Client: The target is the tail assembly chaperone from Corynebacterium: MSAKVFTWTINNGPKAGKTITLPADPVNKLGVGFHRRHRKDSPEEQMWAQVEALADDKNLDLIDTLWPDEFSEFMEAWQGGSMGESNESSES

The starting antibody Fv, numbered sequentially along each chain (H: heavy, L: light, target residues unprefixed), is: VH: QVQLKESGPGLVAPSQSLSITCTVSGFSRTIGIIHWVRQPPGKGLEWLGVILVNGMTYYNSALMSRLSINRDNSKSQVFLKLNSLQTDDTAIYYCARSLYPNPFVLQYWGQGTLVTVSA VL: DIQMTQSPASLSASVGETVTITCRASENIKNYLAWYQHKQGKSPQLLVYNANNLAEGVPSRFSGSGSGTQFSLKINSLQPEDFGSYYCQHLYSWEPTFGGGTKLEIK

Here is the predicted structure of the unmutated complex.
């Protein structure tokens, strides 16, 4: 189980410079019950379910302001666990 | 600009293994979600599999016993391996990248590489 | 396993005509369907995602519609550059299969 925090400093748009803060490693942070309830969701539906389960209202409001390309980069970093505040499970 | 380029062997004998490399450029932090698709001569597109940003893979159920996909984020590369080749594995092989929020929508495509399986 | 049945397999039409290509899913896939154009010698190109959202840079003469099990791609005022093959793909499960394709030929 991860105690780490993922952070993303917004680069573009009206909230540039503000920081989105979420739990790192979203798949492991969510419990078995969550994954069971969403097991029949499409890939897109599962993605949004994870965002909405782990982001509070403040962070959802920030996420809602992201430009589409930045949202994609943010999601890749968060879901990949490779570049932010979270540790990687592989080497290093 | 995101760009993808496939590099493969061209000609391979039956019963051997195929290895194709997809090199992804133009991204800032990760190579993203990469899918593999092929098109046999005179036939339609066939989805082969996907590797997610966290390394999880999903495969076409008809091919999963012969197929593996791996990624190397340090090289910005994704690899397709198809074992026990048959002549009907002859196809143009593409890698494609999807973007959030639509993780299975194939927005960026490589130019494709022809692989011919022949004695 | 979700099967996608695409029709017609081939279609001939004149420049300026309106054509419709259909795709049927073997089960309810909600709106999770994409359309691609594939011209010989080129890479496939995304046209429509989630049934009716036009991809960036795609001309407005293309439109998608449908939900559930029945979907259509419509091309208004057909242009010479629209010649090629068209594929639907479901996005509903973790095995997103393609339809069999439609070859569009200009008369």
């Amino acid at each position: 189980m991860s105690a780490k925090v993922f952070t993303w400093t917004i680069n573009n748009g009206p909230k540039a410079g503000k920081t989105i803060t979420l739990p790192a490693d979203p798949v492991n942070k969510l419990g078995v019950g969550f994954h069971r309830r969403h097991r029949k969701d499409s890939p897109e539906e599962q993605m949004w379910a994870q965002v909405e389960a782990l982001a509070d209202d403040k962070n959802l409001d920030l996420i809602d302001t992201l430009w589409p390309d930045e949202f994609s980069e943010f999601m890749e970093a968060w879901q990949g666990g490779s570049m932010g505040e979270s540790n990687e499970s592989s080497e290093s | 600009q995101v760009q993808l380029k496939e590099s493969g062997p061209g000609l391979v004998a039956p019963s051997q293994s195929l290895s194709i490399t997809c090199t992804v450029s133009g991204f800032s932090r990760t190579i993203g979600i990469i899918h593999w698709v092929r098109q046999p001569p005179g036939k339609g597109l066939e989805w082969l599999g996907v590797i997610l940003v966290n390394g999880m893979t999903y495969y076409n159920s008809a091919l999963m016993s012969r197929l593996s996909i791996n990624r190397d984020n340090s090289k910005s590369q994704v690899f397709l391996k198809l074992n026990s080749l048959q002549t009907d594995d002859t196809a143009i092989y593409y890698c494609a990248r999807s973007l959030y929020p639509n993780p299975f929508v194939l927005q960026y495509w490589g130019q494709g590489t022809l692989v011919t399986v022949s004695a | 396993d979700i099967q996608m049945t695409q029709s017609p397999a081939s279609l001939s039409a004149s420049v300026g005509e309106t054509v419709t290509i259909t795709c049927r899913a073997s089960e309810n896939i909600k709106n999770y369907l994409a359309w691609y154009q594939h011209k010989q010698g080129k890479s496939p190109q995304l046209l429509v995602y989630n049934a009716n959202n036009l991809a960036e840079g795609v001309p407005s003469r293309f439109s998608g519609s449908g939900s559930g099990t029945q979907f259509s791609l419509k091309i208004n005022s057909l242009q010479p550059e629209d010649f090629g093959s068209y594929y639907c793909q479901h996005l509903y499960s973790w095995e997103p299969t393609f339809g069999g394709g439609t070859k569009l030929e200009i008369k």

Consultant: Every structure and effect here comes from computational prediction, not measurement.

Client: What does H:R29L do? This CDR-H1 arginine only grazes the target's W8.

Consultant: It brings a large predicted loss. No reliable pose emerges, which so faint a contact does not explain.

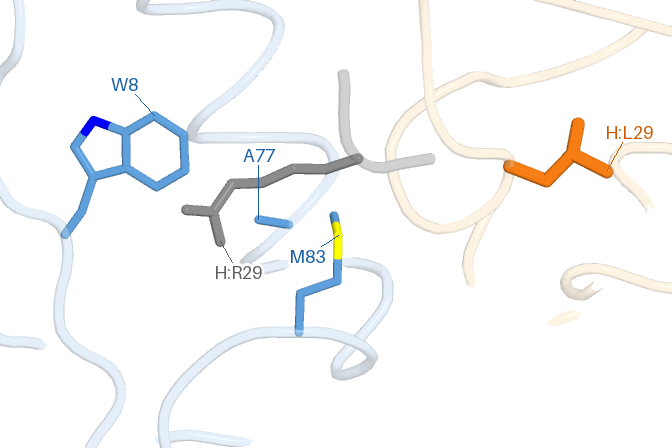
H:R29L overlaid on the baseline pose near W8, A77 and M83, with the old side chain gray, the new orange and the target blue. Throughout, dashed lines are the polar contacts of just the one model drawn; the text counts only contacts that most of the models share.

Client: And H:N54T, where CDR-H2 brushes V27, Q79 and G80?

Consultant: Predicted affinity is lower. Threonine keeps only a faint touch on Q79, although H:P103 picks up M47. Its branched side chain may suit this edge less well.

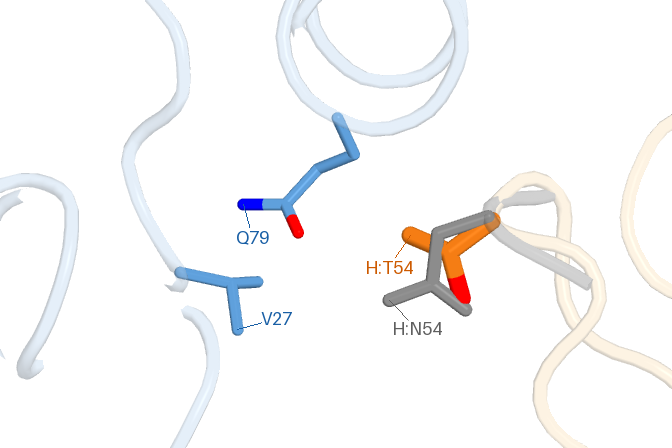
H:N54T beside V27 and Q79.

Client: H:Y100, in CDR-H3, rests against M47, F71, M75, E76 and Q79. What about H:Y100W?

Consultant: It is predicted to be severely damaging. The binding mode becomes uncertain, perhaps because this largely hydrophobic site cannot accommodate the bigger ring.

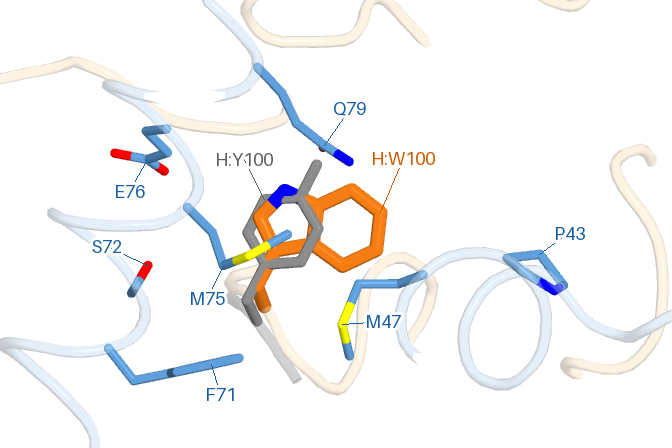
H:Y100W among M47, F71, M75, E76 and Q79.

Client: Its neighbor H:L99 hardly reaches S72. How does H:L99Y fare?

Consultant: It gives a predicted gain and becomes the baseline. Tyrosine lies against S72, and the H:Y100 backbone now hydrogen-bonds to that serine, though H:T30 loses its packing on E76. The ring probably helps seat the loop on the helix.

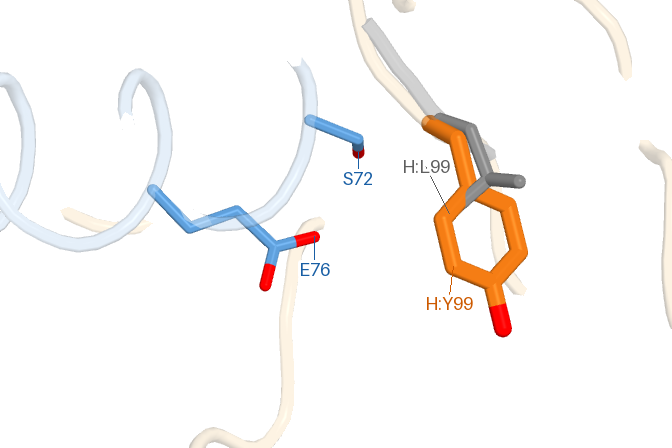
H:L99Y near S72 and E76.

Client: What of H:N54K + H:F104Y? The asparagine skims V27, Q79 and G80, and the phenylalanine leans on P43.

Consultant: The predicted effect is strongly negative. With no dependable pose and both replacements made together, neither can be singled out.

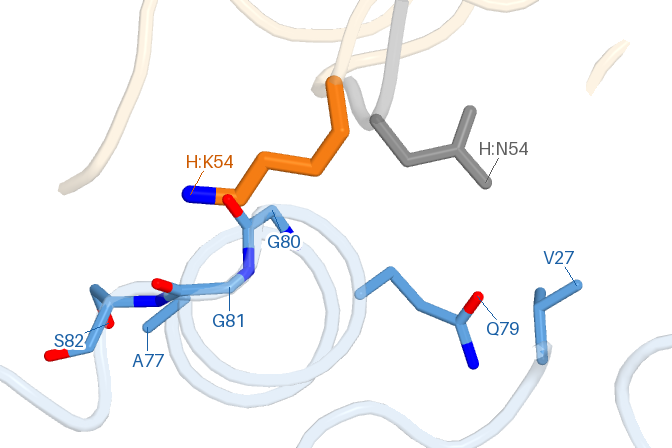
H:N54K overlaid on the baseline pose near V27, Q79 and G80.

Client: H:V53 sits against E76, Q79 and G80. What happens with H:V53T?

Consultant: Predicted affinity is far lower, and the complex is no longer modelled with confidence. Threonine has nearly valine's shape, so the likely problem is a hydroxyl where a methyl group fitted.

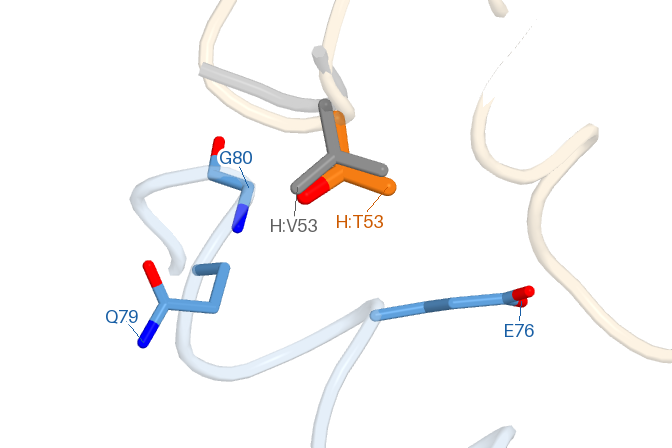
H:V53T beside E76, Q79 and G80.

Client: And H:V53F + L:L91Y, changing that same valine and a CDR-L3 leucine that grazes S42 and P43?

Consultant: The pair is predicted to be very damaging. Phenylalanine meets M75, E76 and Q79, the tyrosine stays peripheral, and the pose shifts. CDR-H1 gains contacts, but the H:R97 salt bridge to E76 goes, as does packing by H:Y99 on S72 and H:Y100 on M47. Bulk at H:53 may displace the antibody, though it is not tested alone.

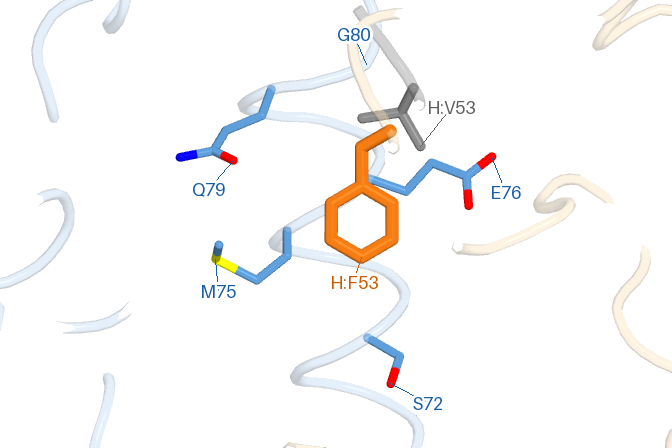
H:V53F near M75, E76 and Q79.

Client: How about H:Y99F + L:Y32W? The first tyrosine lies on S72; the second covers S42, E44 and E45, hydrogen-bonding to E45.

Consultant: This variant shows a predicted loss. Phenylalanine only brushes S72 and E76, and tryptophan keeps the packing without the hydrogen bond. H:Y100 also loosens from S72, while H:R29 gains a salt bridge to E73. Either replacement could be responsible.

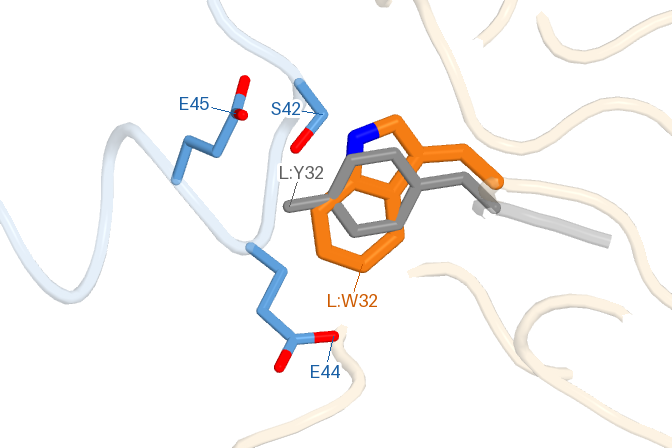
L:Y32W against S42, E44 and E45.

Client: H:T30 hydrogen-bonds to E76, and H:P103 rests on P43 and E44. What does H:T30S + H:P103L give?

Consultant: Predicted affinity is higher, and both enter the baseline. Serine keeps the bond, leucine packs against M47, and L:Y92 meets S42, although L:N50 loses its bond to E44. Leucine on methionine is a plausible hydrophobic gain, but the credit belongs to the pair.

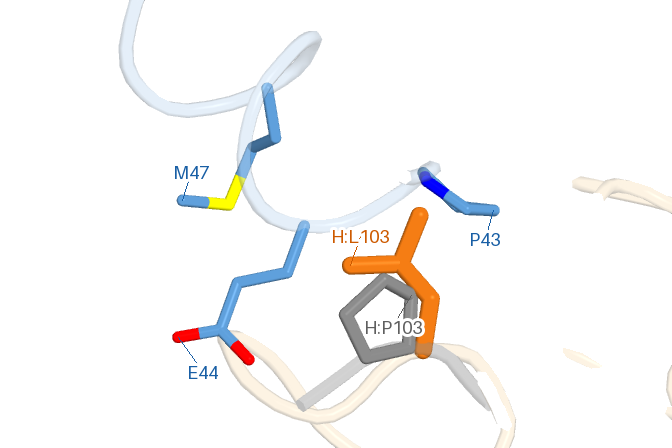
H:P103L near P43, E44 and M47.

Client: What about L:Y32F, at the tyrosine that covers S42, E44 and E45 and bonds to E45?

Consultant: It is predicted to be tolerated, with no real change, so the baseline keeps tyrosine. The packing survives without the hydrogen bond, suggesting that the ring matters more than its hydroxyl.

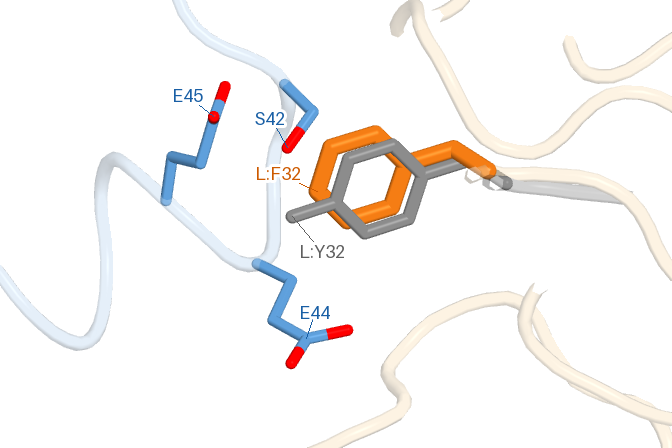
L:Y32F against S42, E44 and E45.

Client: In this baseline, H:R29 lies against E85 and hydrogen-bonds to its backbone. And with H:R29V?

Consultant: The replacement is predicted to be advantageous and joins the baseline. Valine nestles against E73, E76 and A77, while H:S28 bonds to E73 and the H:S30 backbone to E76. A short, branched side chain seems to let CDR-H1 settle onto the helix. Leucine fares badly here on the starting background, so shape or context probably matters beyond hydrophobicity.

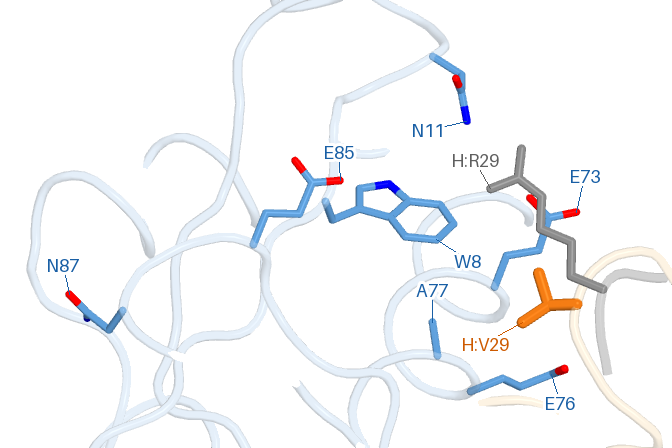
H:R29V with E73, E76, A77 and E85.

Client: What about H:G32R + H:R97F? The glycine just reaches E76, and the arginine forms a salt bridge with it.

Consultant: The predicted loss is large, with no trustworthy pose. Removing the charge pair or crowding the glycine's position could each account for it.

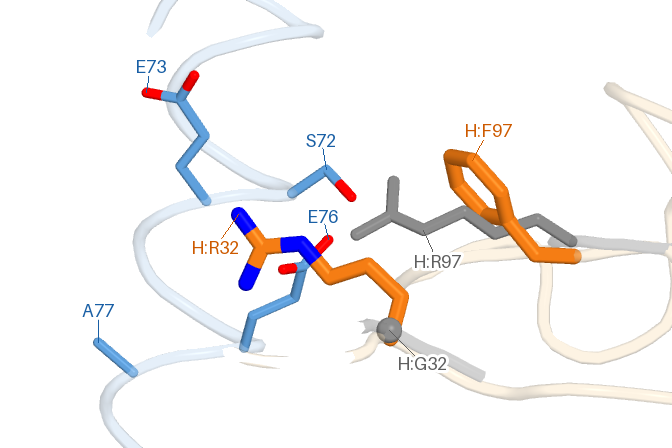
H:G32R + H:R97F overlaid on the baseline pose near S72, E73, E76 and A77.

Client: L:W94 rests on P43. How does L:W94H do?

Consultant: The predicted effect is neutral, and the baseline stands. Histidine still covers P43, so a smaller ring seems sufficient, although the H:S30 backbone bond to E76 drops out.

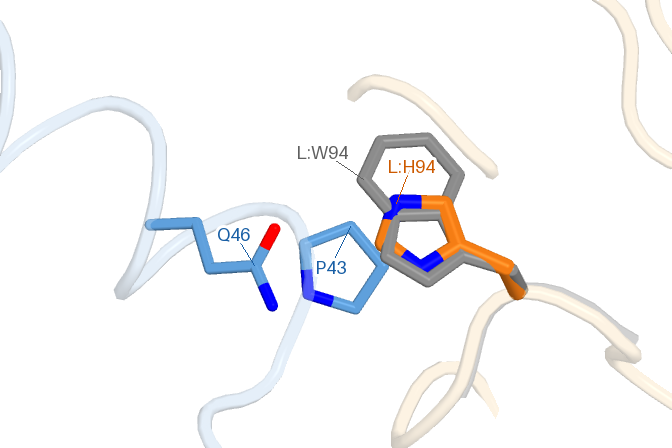
L:W94H beside P43 and Q46.

Client: H:Y100 now contacts M47, F71, S72, M75, E76 and Q79, with its backbone bonded to S72. What does H:Y100F do?

Consultant: Predicted affinity is much lower. Phenylalanine keeps all of this except the packing on S72, but H:S28 loses its bond to E73 and H:V29 comes away from E73 and E76. The hydroxyl may help position the antibody, though the local contacts do not explain so large a drop.

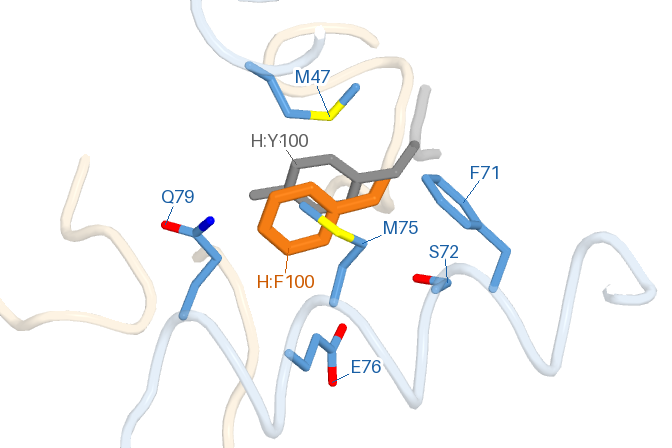
H:Y100F among M47, F71, S72, M75, E76 and Q79.

Client: And L:W94I, at the tryptophan on P43?

Consultant: Predicted affinity is essentially unchanged, so tryptophan stays. Isoleucine scarcely reaches P43 and L:Y92 leaves S42, suggesting that these rim contacts contribute little.

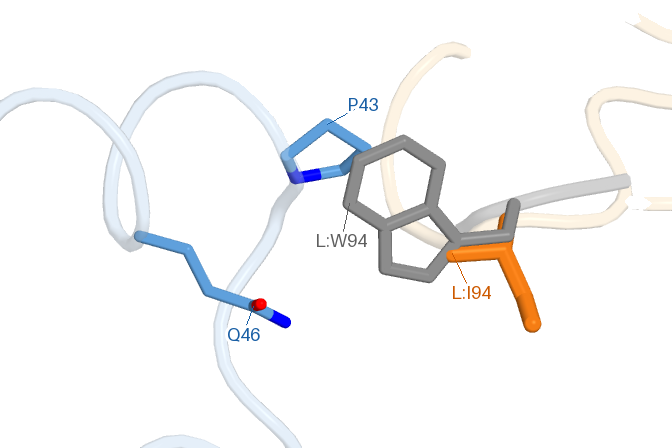
L:W94I beside P43 and Q46.

Client: Which design comes out best overall?

Consultant: The one carrying H:R29V + H:T30S + H:L99Y + H:P103L, with a confidently modelled interface and a large predicted gain over the start: VH: QVQLKESGPGLVAPSQSLSITCTVSGFSVSIGIIHWVRQPPGKGLEWLGVILVNGMTYYNSALMSRLSINRDNSKSQVFLKLNSLQTDDTAIYYCARSYYPNLFVLQYWGQGTLVTVSA VL: DIQMTQSPASLSASVGETVTITCRASENIKNYLAWYQHKQGKSPQLLVYNANNLAEGVPSRFSGSGSGTQFSLKINSLQPEDFGSYYCQHLYSWEPTFGGGTKLEIK

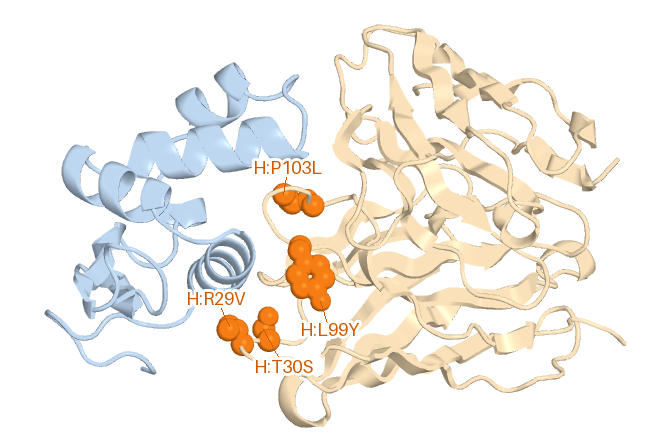
The final complex, target pale blue and binder pale orange, with side chains that differ from the start as orange spheres.

Client: So what does this target want from a binder?

Consultant: The predictions favor a CDR-H3 that fills the hydrophobic patch around M47, W48, F71 and M75, using tyrosine at H:100, proline at H:101 and leucine at H:103, the last supported only alongside H:S30. Along the helix from S72 to Q79, they favor tyrosine at H:99 and compact valines at H:29 and H:53. The acidic residues are met by polar partners: H:S28 for E73, H:S30 and H:R97 for E76, H:N102 for E44 and L:K30 for E45.

The light-chain rim is more forgiving, accepting either tyrosine or phenylalanine at L:32 and varied side chains at L:94. The predictions argue against tryptophan or phenylalanine at H:100, threonine at H:53 or H:54 and, less certainly, bulk at H:53 or giving up the H:R97 salt bridge.